# Designing an antibody against a Sphingomonas DUF6894 protein

An isoleucine on a helix is the landmark of this site on the target, a DUF6894 domain-containing protein from Sphingomonas. In the starting antibody Fv, hydrophobic side chains of the heavy variable domain (VH) gather around it, while the light variable domain (VL) meets a charged patch of strand and loop. All structures and changes in binding described here are predictions of a computational model rather than experimental observations.

Target sequence: MRYRFDVHNGTGFTPDEEGQRASDGHAARQIAIISIRAIVAEEAGNGMVDLRGKIDVRCEEDDTGFTVAFIDAFDLLLPPEGL

Starting design: VH: EVQLVESGGGLVQPGGSLRLSCAASGFILEYEIMHWVRQAPGKGLEWVASILPGLGHTSYADSVKGRFTISADTSKNTAYLQMNSLRAEDTAVYYCARFLFFFIYSRSRSRLYHYWGQGTLVTVSS VL: DIQMTQSPSSLSASVGDRVTITCRASQSIYSSLAWYQQKPGKAPKLLIYSAKTLQSGVPSRFSGSRSGTDFTLTISSLQPEDFATYYCQQYDSEDYILTFGQGTKVEIK

Co-folded model of the target and the binder:
Amino acid sequence: MRYRFDVHNGTGFTPDEEGQRASDGHAARQIAIISIRAIVAEEAGNGMVDLRGKIDVRCEEDDTGFTVAFIDAFDLLLPPEGL
Amino acid sequence: EVQLVESGGGLVQPGGSLRLSCAASGFILEYEIMHWVRQAPGKGLEWVASILPGLGHTSYADSVKGRFTISADTSKNTAYLQMNSLRAEDTAVYYCARFLFFFIYSRSRSRLYHYWGQGTLVTVSS
Amino acid sequence: DIQMTQSPSSLSASVGDRVTITCRASQSIYSSLAWYQQKPGKAPKLLIYSAKTLQSGVPSRFSGSRSGTDFTLTISSLQPEDFATYYCQQYDSEDYILTFGQGTKVEIK
């Protein structure tokens, strides 16, 4: 099945104008998760970690979908408040 | 800046083995799909194998299945192609490449993300 | 499983000519098709992706089109630097499999 992966991040919206094939919704979710990790890792290399984003995943064939929040792609461990 | 540097090519006899390396810099290999593409002298481009290390996914062309293994060491940001049972028809320049086609978007996609290494020559000959 | 049939295998043309190269997919690949240019001794260069989207930095004389499973690369006015080999390539795969066409060599007439 084909899925669209629309990205909402801290400064904008990027619609997926092409889409891509995945075997099912679980596979599409894994694609979204690893894509979020790729996005955040690149931004971290430029000095910014912004987890306020999400990817809206939609199956083109049956119009079902789900959302993956950027923060849900990570196990976030922070120092205690006030450091 | 993104760079891909292949190494490990050379002359080998039929039935022999070689291991190619693709050292990546400027991005995190674990989260990206890497491909090996080869080109025999005077011939066209042939896809060989793909890896997405973060999901443990690998795929192979039928012509190399069972003989070649793609892998990655994410701690070294390096992909590998282990080539066993080499044949004369495996003689080619081997490129590692990073393509955008299977990733959806990032803020920096305005930069070019389709990178090829310079290639490494593998010659299988007696 | 997806085969890309590219034609012609070679062509001769003069500077200023309109050049058309075609690829046919053995099944629907939607718009998941790229075009590459390769010069001798160099790695391929991406020209077009998503069938019609021009890569940044590629001259506007290059264009792509799609009609079903038939894809076309057009060079509207051939320039001296355009003499090269061109490849189409599909990427409609959940398994990250790629398939290249056989290539089209564009030569000086």

Numbering runs sequentially along each chain and follows no antibody scheme. Binder residues carry VH or VL, and residues without a prefix, such as that isoleucine, I34, belong to the target. Each mutant is built from the best design so far and compared with it, and its edits are kept only if it does better.

## VL Y96L

What happens when leucine replaces this CDR-L3 tyrosine? The modelled interaction gets weaker. The tyrosine only grazes I31 on the helix, and the shorter leucine has no lasting contact with the target. So faint a contact hardly explains the loss, though the ring may help support its own loop.

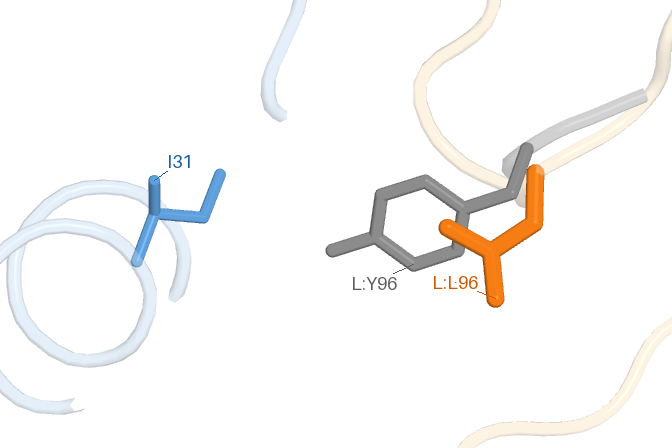
VL Y96L beside I31, with the old side chain in gray, the new one in orange and the target in blue. The close-ups each come from a single predicted structure, whose polar contacts are dashed; the text goes by what most predictions agree on, which may be fewer bonds.

## VL Y91R + VL S93D

How does CDR-L3 fare with an added arginine and aspartate? This mutant outperforms the starting design in silico, and both edits are carried forward. VL Y91 lies against E18 and hydrogen-bonds to it, whereas arginine forms a salt bridge with that loop glutamate. VL position 93 merely brushes R21 before and after. Charge pairing with E18 is the likelier source of the gain, but neither edit is tested alone.

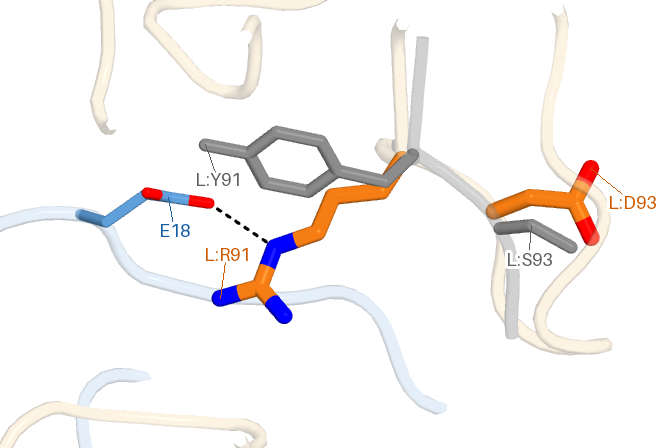
VL Y91R + VL S93D with target residue E18.

## VH Y31S

What follows from trading a CDR-H1 tyrosine for serine? The mutant underperforms in silico. The tyrosine spreads over I34, R37, A38 and A41 on the helix, while serine only skims the first three. A hydrogen bond from VL S32 to E18 also disappears. This largely nonpolar helix face appears to suit a broad side chain.

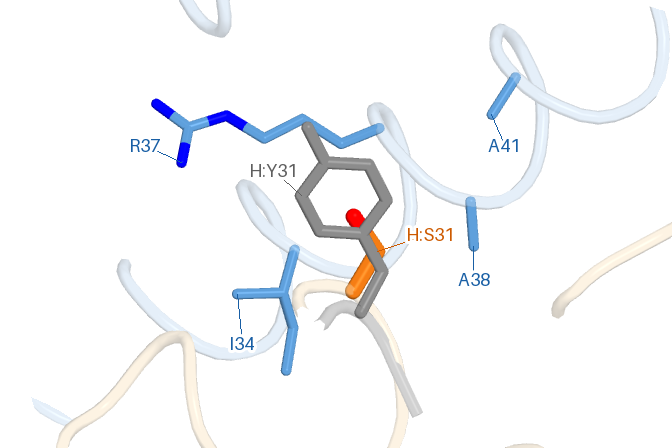
VH Y31S with I34, R37, A38 and A41.

## VL R91I + VL D93P

What if isoleucine and proline take these CDR-L3 positions? The modelled interaction becomes far weaker. The edits remove the arginine that pairs with E18 and an aspartate in marginal contact with R21. The mutant cannot be placed reliably on the target, so its new contacts are unknown. Lost charge pairing, proline's restriction of the backbone, or both could be responsible.

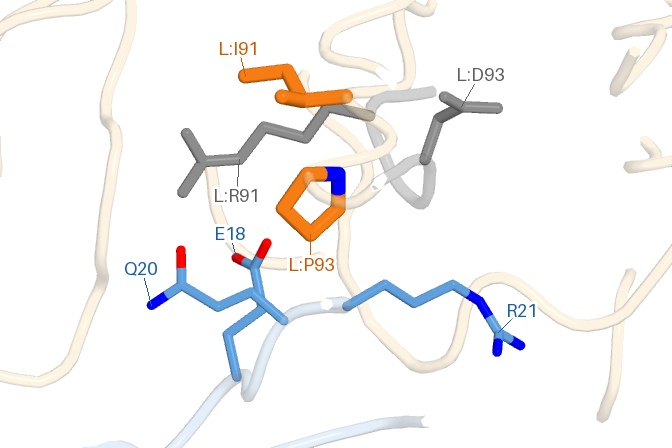
VL R91I + VL D93P laid onto the earlier design's pose, with E18, Q20 and R21.

## VH Y31D + VH G54V

How do an aspartate in CDR-H1 and a valine in CDR-H2 affect the design? Together they underperform by a wide margin in silico. The aspartate forms a salt bridge with R37 but gives up the tyrosine's broad cover of the helix, and the valine loses glycine's slight contact with I34.

The pose shifts: VH R111 reaches E42 and VL E94 reaches the M1 backbone, while VH L55 leaves I34 and VH F103 leaves F5 and D16. The new charge pair apparently cannot repay the lost packing, although either edit could drive the shift.

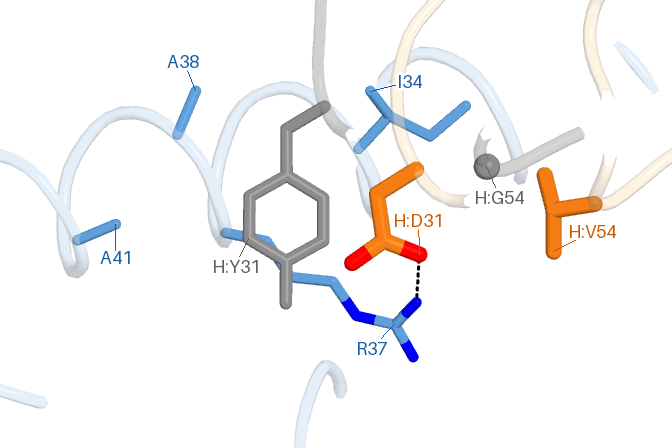
VH Y31D + VH G54V with I34, R37, A38 and A41.

## VL S32Q

What does a longer polar side chain do in CDR-L1? It weakens the modelled interaction. Serine hydrogen-bonds to E18, whereas glutamine bonds to the backbone of G19, and elsewhere VH Y105 comes away from V7. The shorter side chain may simply fit better beside E18.

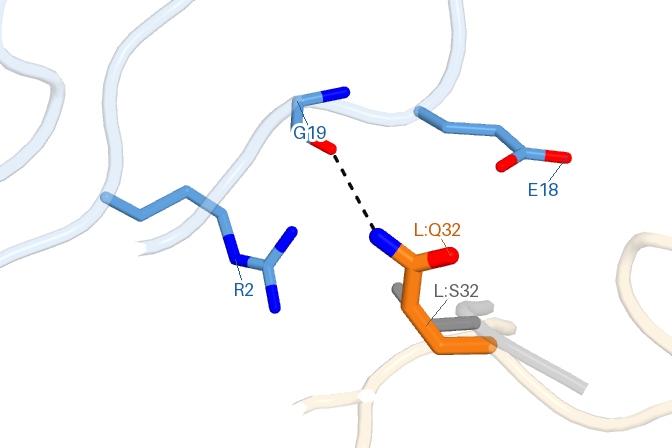
VL S32Q with R2, E18 and G19.

## VH R107N + VL D92W

What comes of removing a charge from both CDR-H3 and CDR-L3? In silico, the mutant underperforms the best design so far. VH R107 forms salt bridges with E43 and D50, while asparagine rests on V7 and makes a backbone hydrogen bond to N9. Tryptophan lies against R2 and R21 without the salt bridges of VL D92.

VH L55 and VH F102 gain packing, but VH Y105 loses its hold on V7 and N9. The missing charge pairs probably matter, though their shares cannot be separated.

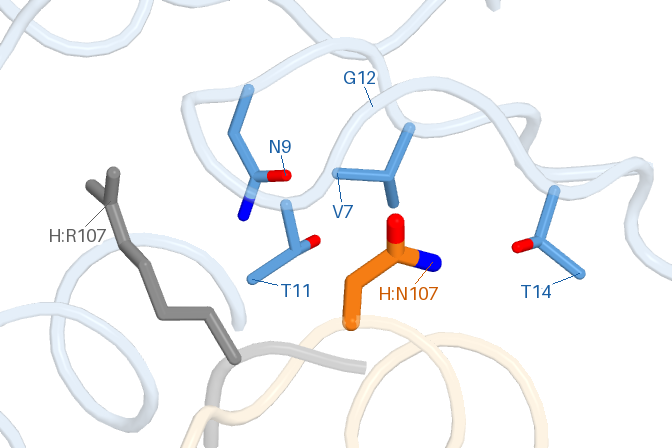
VH R107N with V7, N9, T11, G12 and T14, the earlier binder laid onto the new pose.

## VH F103T + VL S32R

Where do a threonine in CDR-H3 and an arginine in CDR-L1 lead? They give a weaker modelled interaction. VH F103 nestles against F5, D16 and S35, whereas threonine scarcely reaches D16. The arginine lies against E18 without serine's hydrogen bond and brings its positive charge near R2. VH Y105 also loses N9, and VH R107 loses D50. Reduced packing and charge repulsion are both plausible causes.

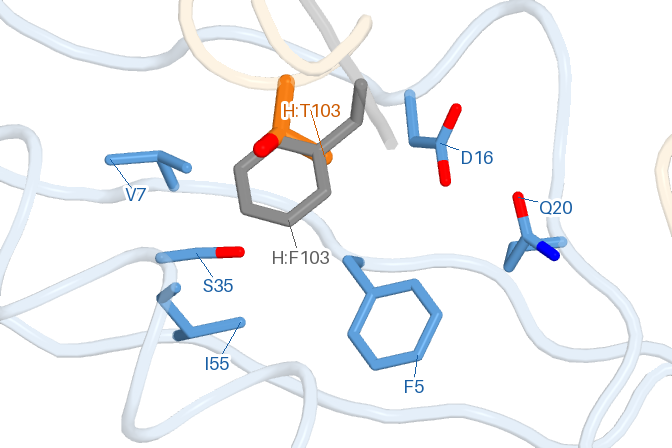
VH F103T with F5, V7, D16, Q20, S35 and I55.

## VH F101Y

What difference does a hydroxyl on this CDR-H3 ring make? The modelled interaction is essentially unchanged, and the edit is not kept. Phenylalanine lightly touches I34 and S35, and tyrosine is just as loosely in contact with Q20. Neither ring seems to contribute much directly.

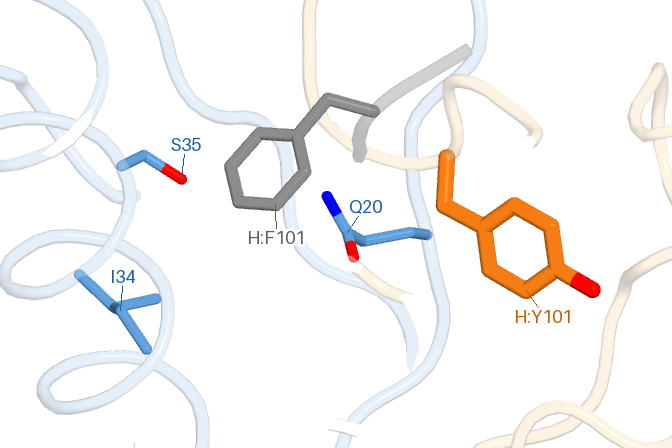
VH F101Y with Q20, I34 and S35.

## VL D92Y

How does tyrosine compare with aspartate at this CDR-L3 position? It underperforms heavily in silico. The salt bridges to R2 and R21 give way to simple packing on those arginines. VL E94 picks up a salt bridge with R21, but VH Y105 loses V7 and N9. As a single edit, this suggests that the arginine pair favors a negative partner here over an aromatic one.

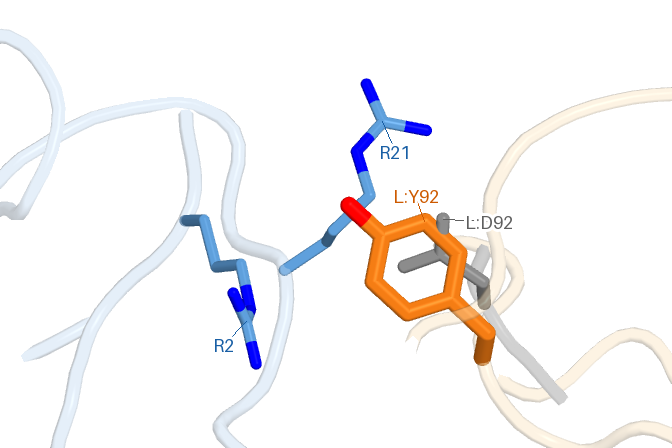
VL D92Y with R2 and R21.

## VH F101L

What happens with leucine in place of this CDR-H3 phenylalanine? The modelled interaction gets stronger, and the edit joins VL Y91R + VL S93D in the best design so far. Where the ring grazes I34 and S35, leucine grazes Q20, I31 and S35. Neighboring VH F102 gains packing on F5, while VH F103 leaves D16 and VL S32 loses its hydrogen bond to E18. Leucine's own contacts do not explain the gain, but it may let the loop settle more favorably.

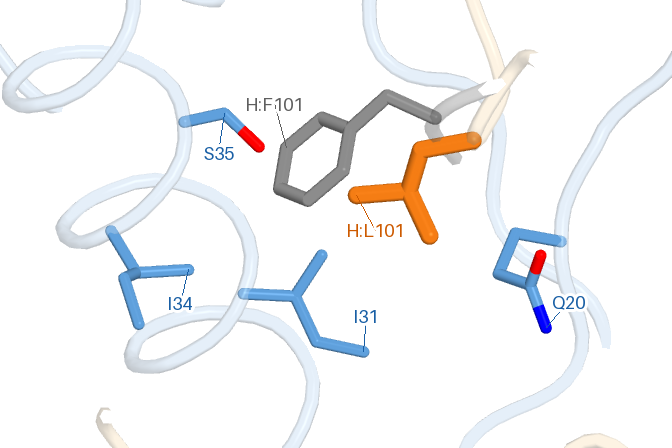
VH F101L with Q20, I31, I34 and S35.

## VH Y105T + VL D92S

How do small hydroxyl side chains serve in CDR-H3 and CDR-L3? The modelled interaction weakens sharply. VH Y105 rests on N9, whereas threonine just reaches T14. Serine keeps neither of the salt bridges from VL D92 to R2 and R21.

New packing appears at I31 and E18, but VH S108 and VH S110 lose their hydrogen bonds to E42, as does VL S32 to R2. The result fits a need for the aspartate, though the threonine may add to the cost.

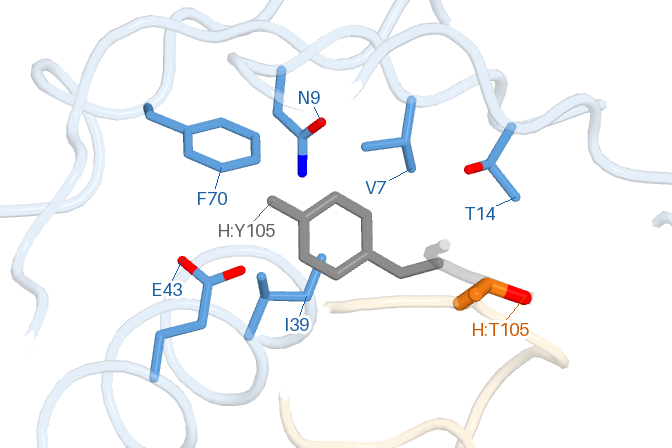
VH Y105T with V7, N9, T14, I39, E43 and F70.

## VH S106P

What is the effect of a proline in the middle of CDR-H3? The mutant underperforms in silico. Serine has no consistent target contact, and proline only skims N9, T11 and T14, so the contacts offer little explanation. Proline's ring and missing backbone hydrogen may disturb the shape of the loop.

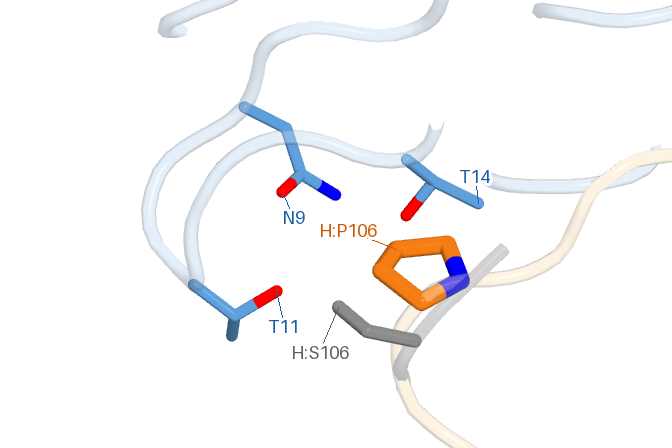
VH S106P with N9, T11 and T14.

## VL I29D + VL S50N

What do an aspartate in CDR-L1 and an asparagine in CDR-L2 bring? The result is a much weaker modelled interaction. VL position 29 goes from brushing R2 to making a backbone hydrogen bond with it. Asparagine still lies against E18 but lacks the hydrogen bonds of VL S50.

Despite new contacts at A41, E18 and Q20, VL R91 loses its salt bridge with E18, and VL D92 and VL S32 lose their bonds to R2. The edits together seem to unsettle the polar network of VL.

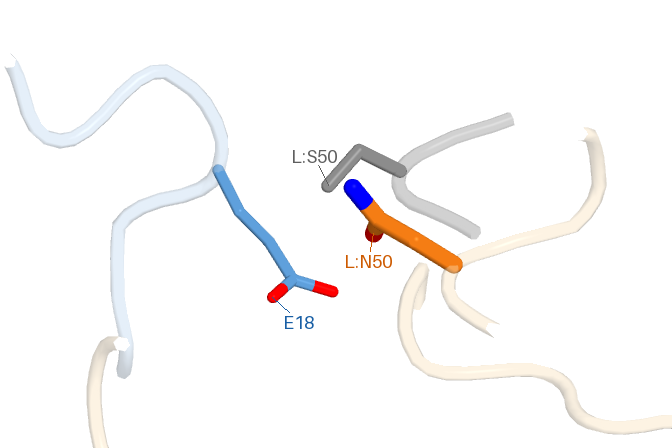
VL S50N with E18.

## VH L101I + VH S106M

How does CDR-H3 respond to isoleucine and methionine? This mutant underperforms markedly in silico. Of leucine's light contacts with Q20, I31 and S35, isoleucine retains only Q20. Methionine, like the serine before it, finds no stable partner, and VH S110 loses a hydrogen bond to E42. These modest changes do not account for so large a drop, and neither edit can be singled out.

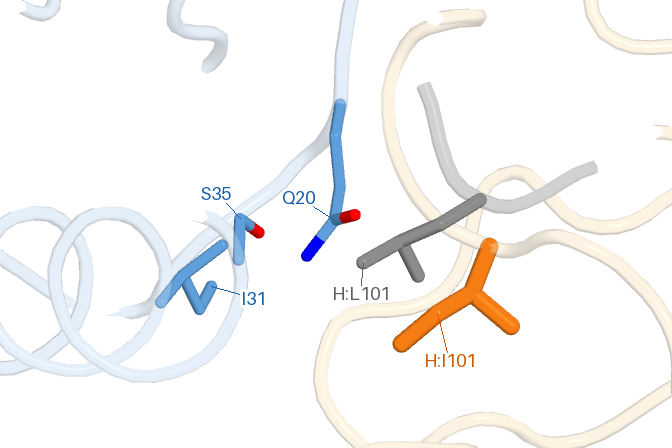
VH L101I with Q20, I31 and S35.

## VL S32R

What does this CDR-L1 arginine do by itself? The modelled interaction gets far weaker. In the best design so far, VL S32 hydrogen-bonds to R2 and sits against E18. Arginine still touches E18 but puts a like charge beside R2, and E18 loses its salt bridge with VL R91 and its backbone hydrogen bond with VL S50. Since neutral glutamine also underperforms here, size probably matters as well as charge.

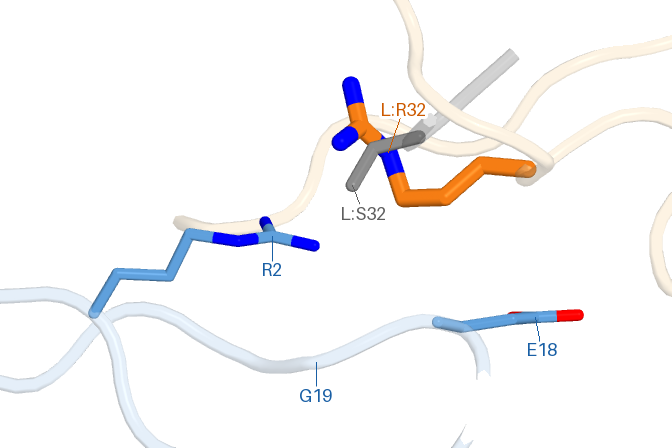
VL S32R with R2, E18 and G19.

## VH S108A + VH R109K

What changes with alanine and lysine at these adjacent CDR-H3 positions? In silico the mutant is about level with the best design so far, so neither edit is kept. Alanine gives up serine's hydrogen bond and close packing with E42, and lysine loses arginine's faint contact with the same glutamate. That hydrogen bond appears dispensable, at least in this pairing.

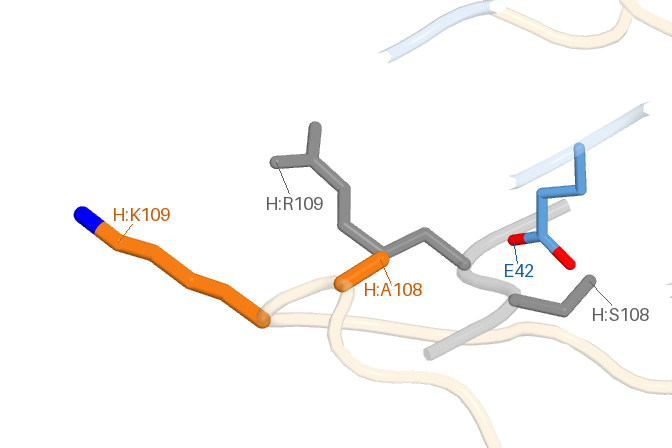
VH S108A + VH R109K with E42, the earlier binder laid onto the new pose.

## VH L52F + VL R91L

How do a phenylalanine in CDR-H2 and a leucine in CDR-L3 fare? They greatly underperform in silico. Phenylalanine rests on I34 as VH L52 does, but VL L91 loses the salt bridge with E18 and has no steady partner. VL D92 gains packing on R21, while VH F102 leaves F5, and VL S32 and VL S50 each give up contact with E18. Losing the arginine is the likelier cause, though no mutant tests its removal alone.

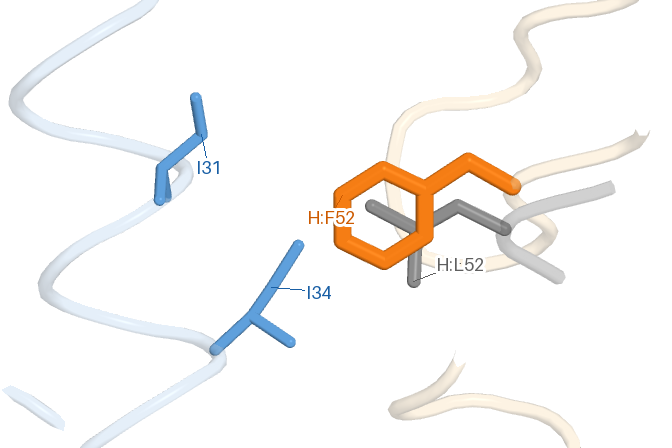
VH L52F with I31 and I34.

## VH F101L + VL Y91R + VL S93D

The overall best design carries these three edits. Its modelled interaction is far stronger than that of the starting design, and its interface is predicted with confidence.

Final design: VH: EVQLVESGGGLVQPGGSLRLSCAASGFILEYEIMHWVRQAPGKGLEWVASILPGLGHTSYADSVKGRFTISADTSKNTAYLQMNSLRAEDTAVYYCARFLLFFIYSRSRSRLYHYWGQGTLVTVSS VL: DIQMTQSPSSLSASVGDRVTITCRASQSIYSSLAWYQQKPGKAPKLLIYSAKTLQSGVPSRFSGSRSGTDFTLTISSLQPEDFATYYCQQRDDEDYILTFGQGTKVEIK

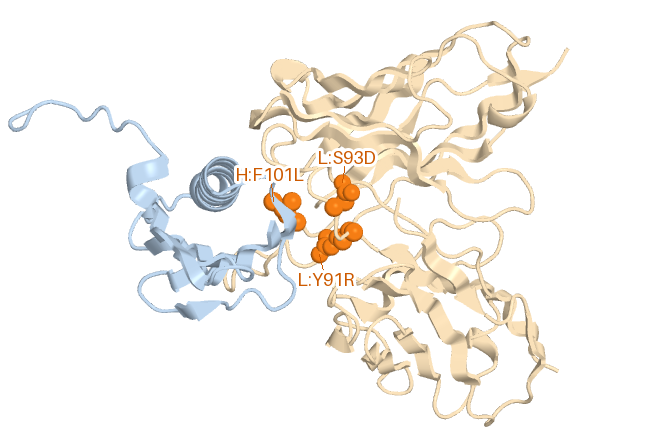
The whole final complex, with the target in pale blue, the binder in pale orange and the side chains that differ from the start as orange spheres.

## What this target wants from a binder

On the VL side, the predictions favor matched charges: arginine at VL 91 facing E18, and aspartate at VL 92 facing R2 and R21. Small serines at VL 32 and VL 50 complete this network with hydrogen bonds.

On the VH side, they favor a broad aromatic at VH 31 across the helix, with VH L52 and VH L55 also covering I34. VH F102 and VH F103 pack around F5, V7 and S35, and leucine is preferred to either ring tried at VH 101. Farther along CDR-H3, VH Y105 rests on N9, VH R107 pairs with E43 and D50, and VH S110 bonds to E42, although none of these three is tested alone.

The predictions argue against long side chains at VL 32, removing the charge at VL 91 or VL 92, shrinking VH Y31 or VL Y96, and placing proline at VH 106.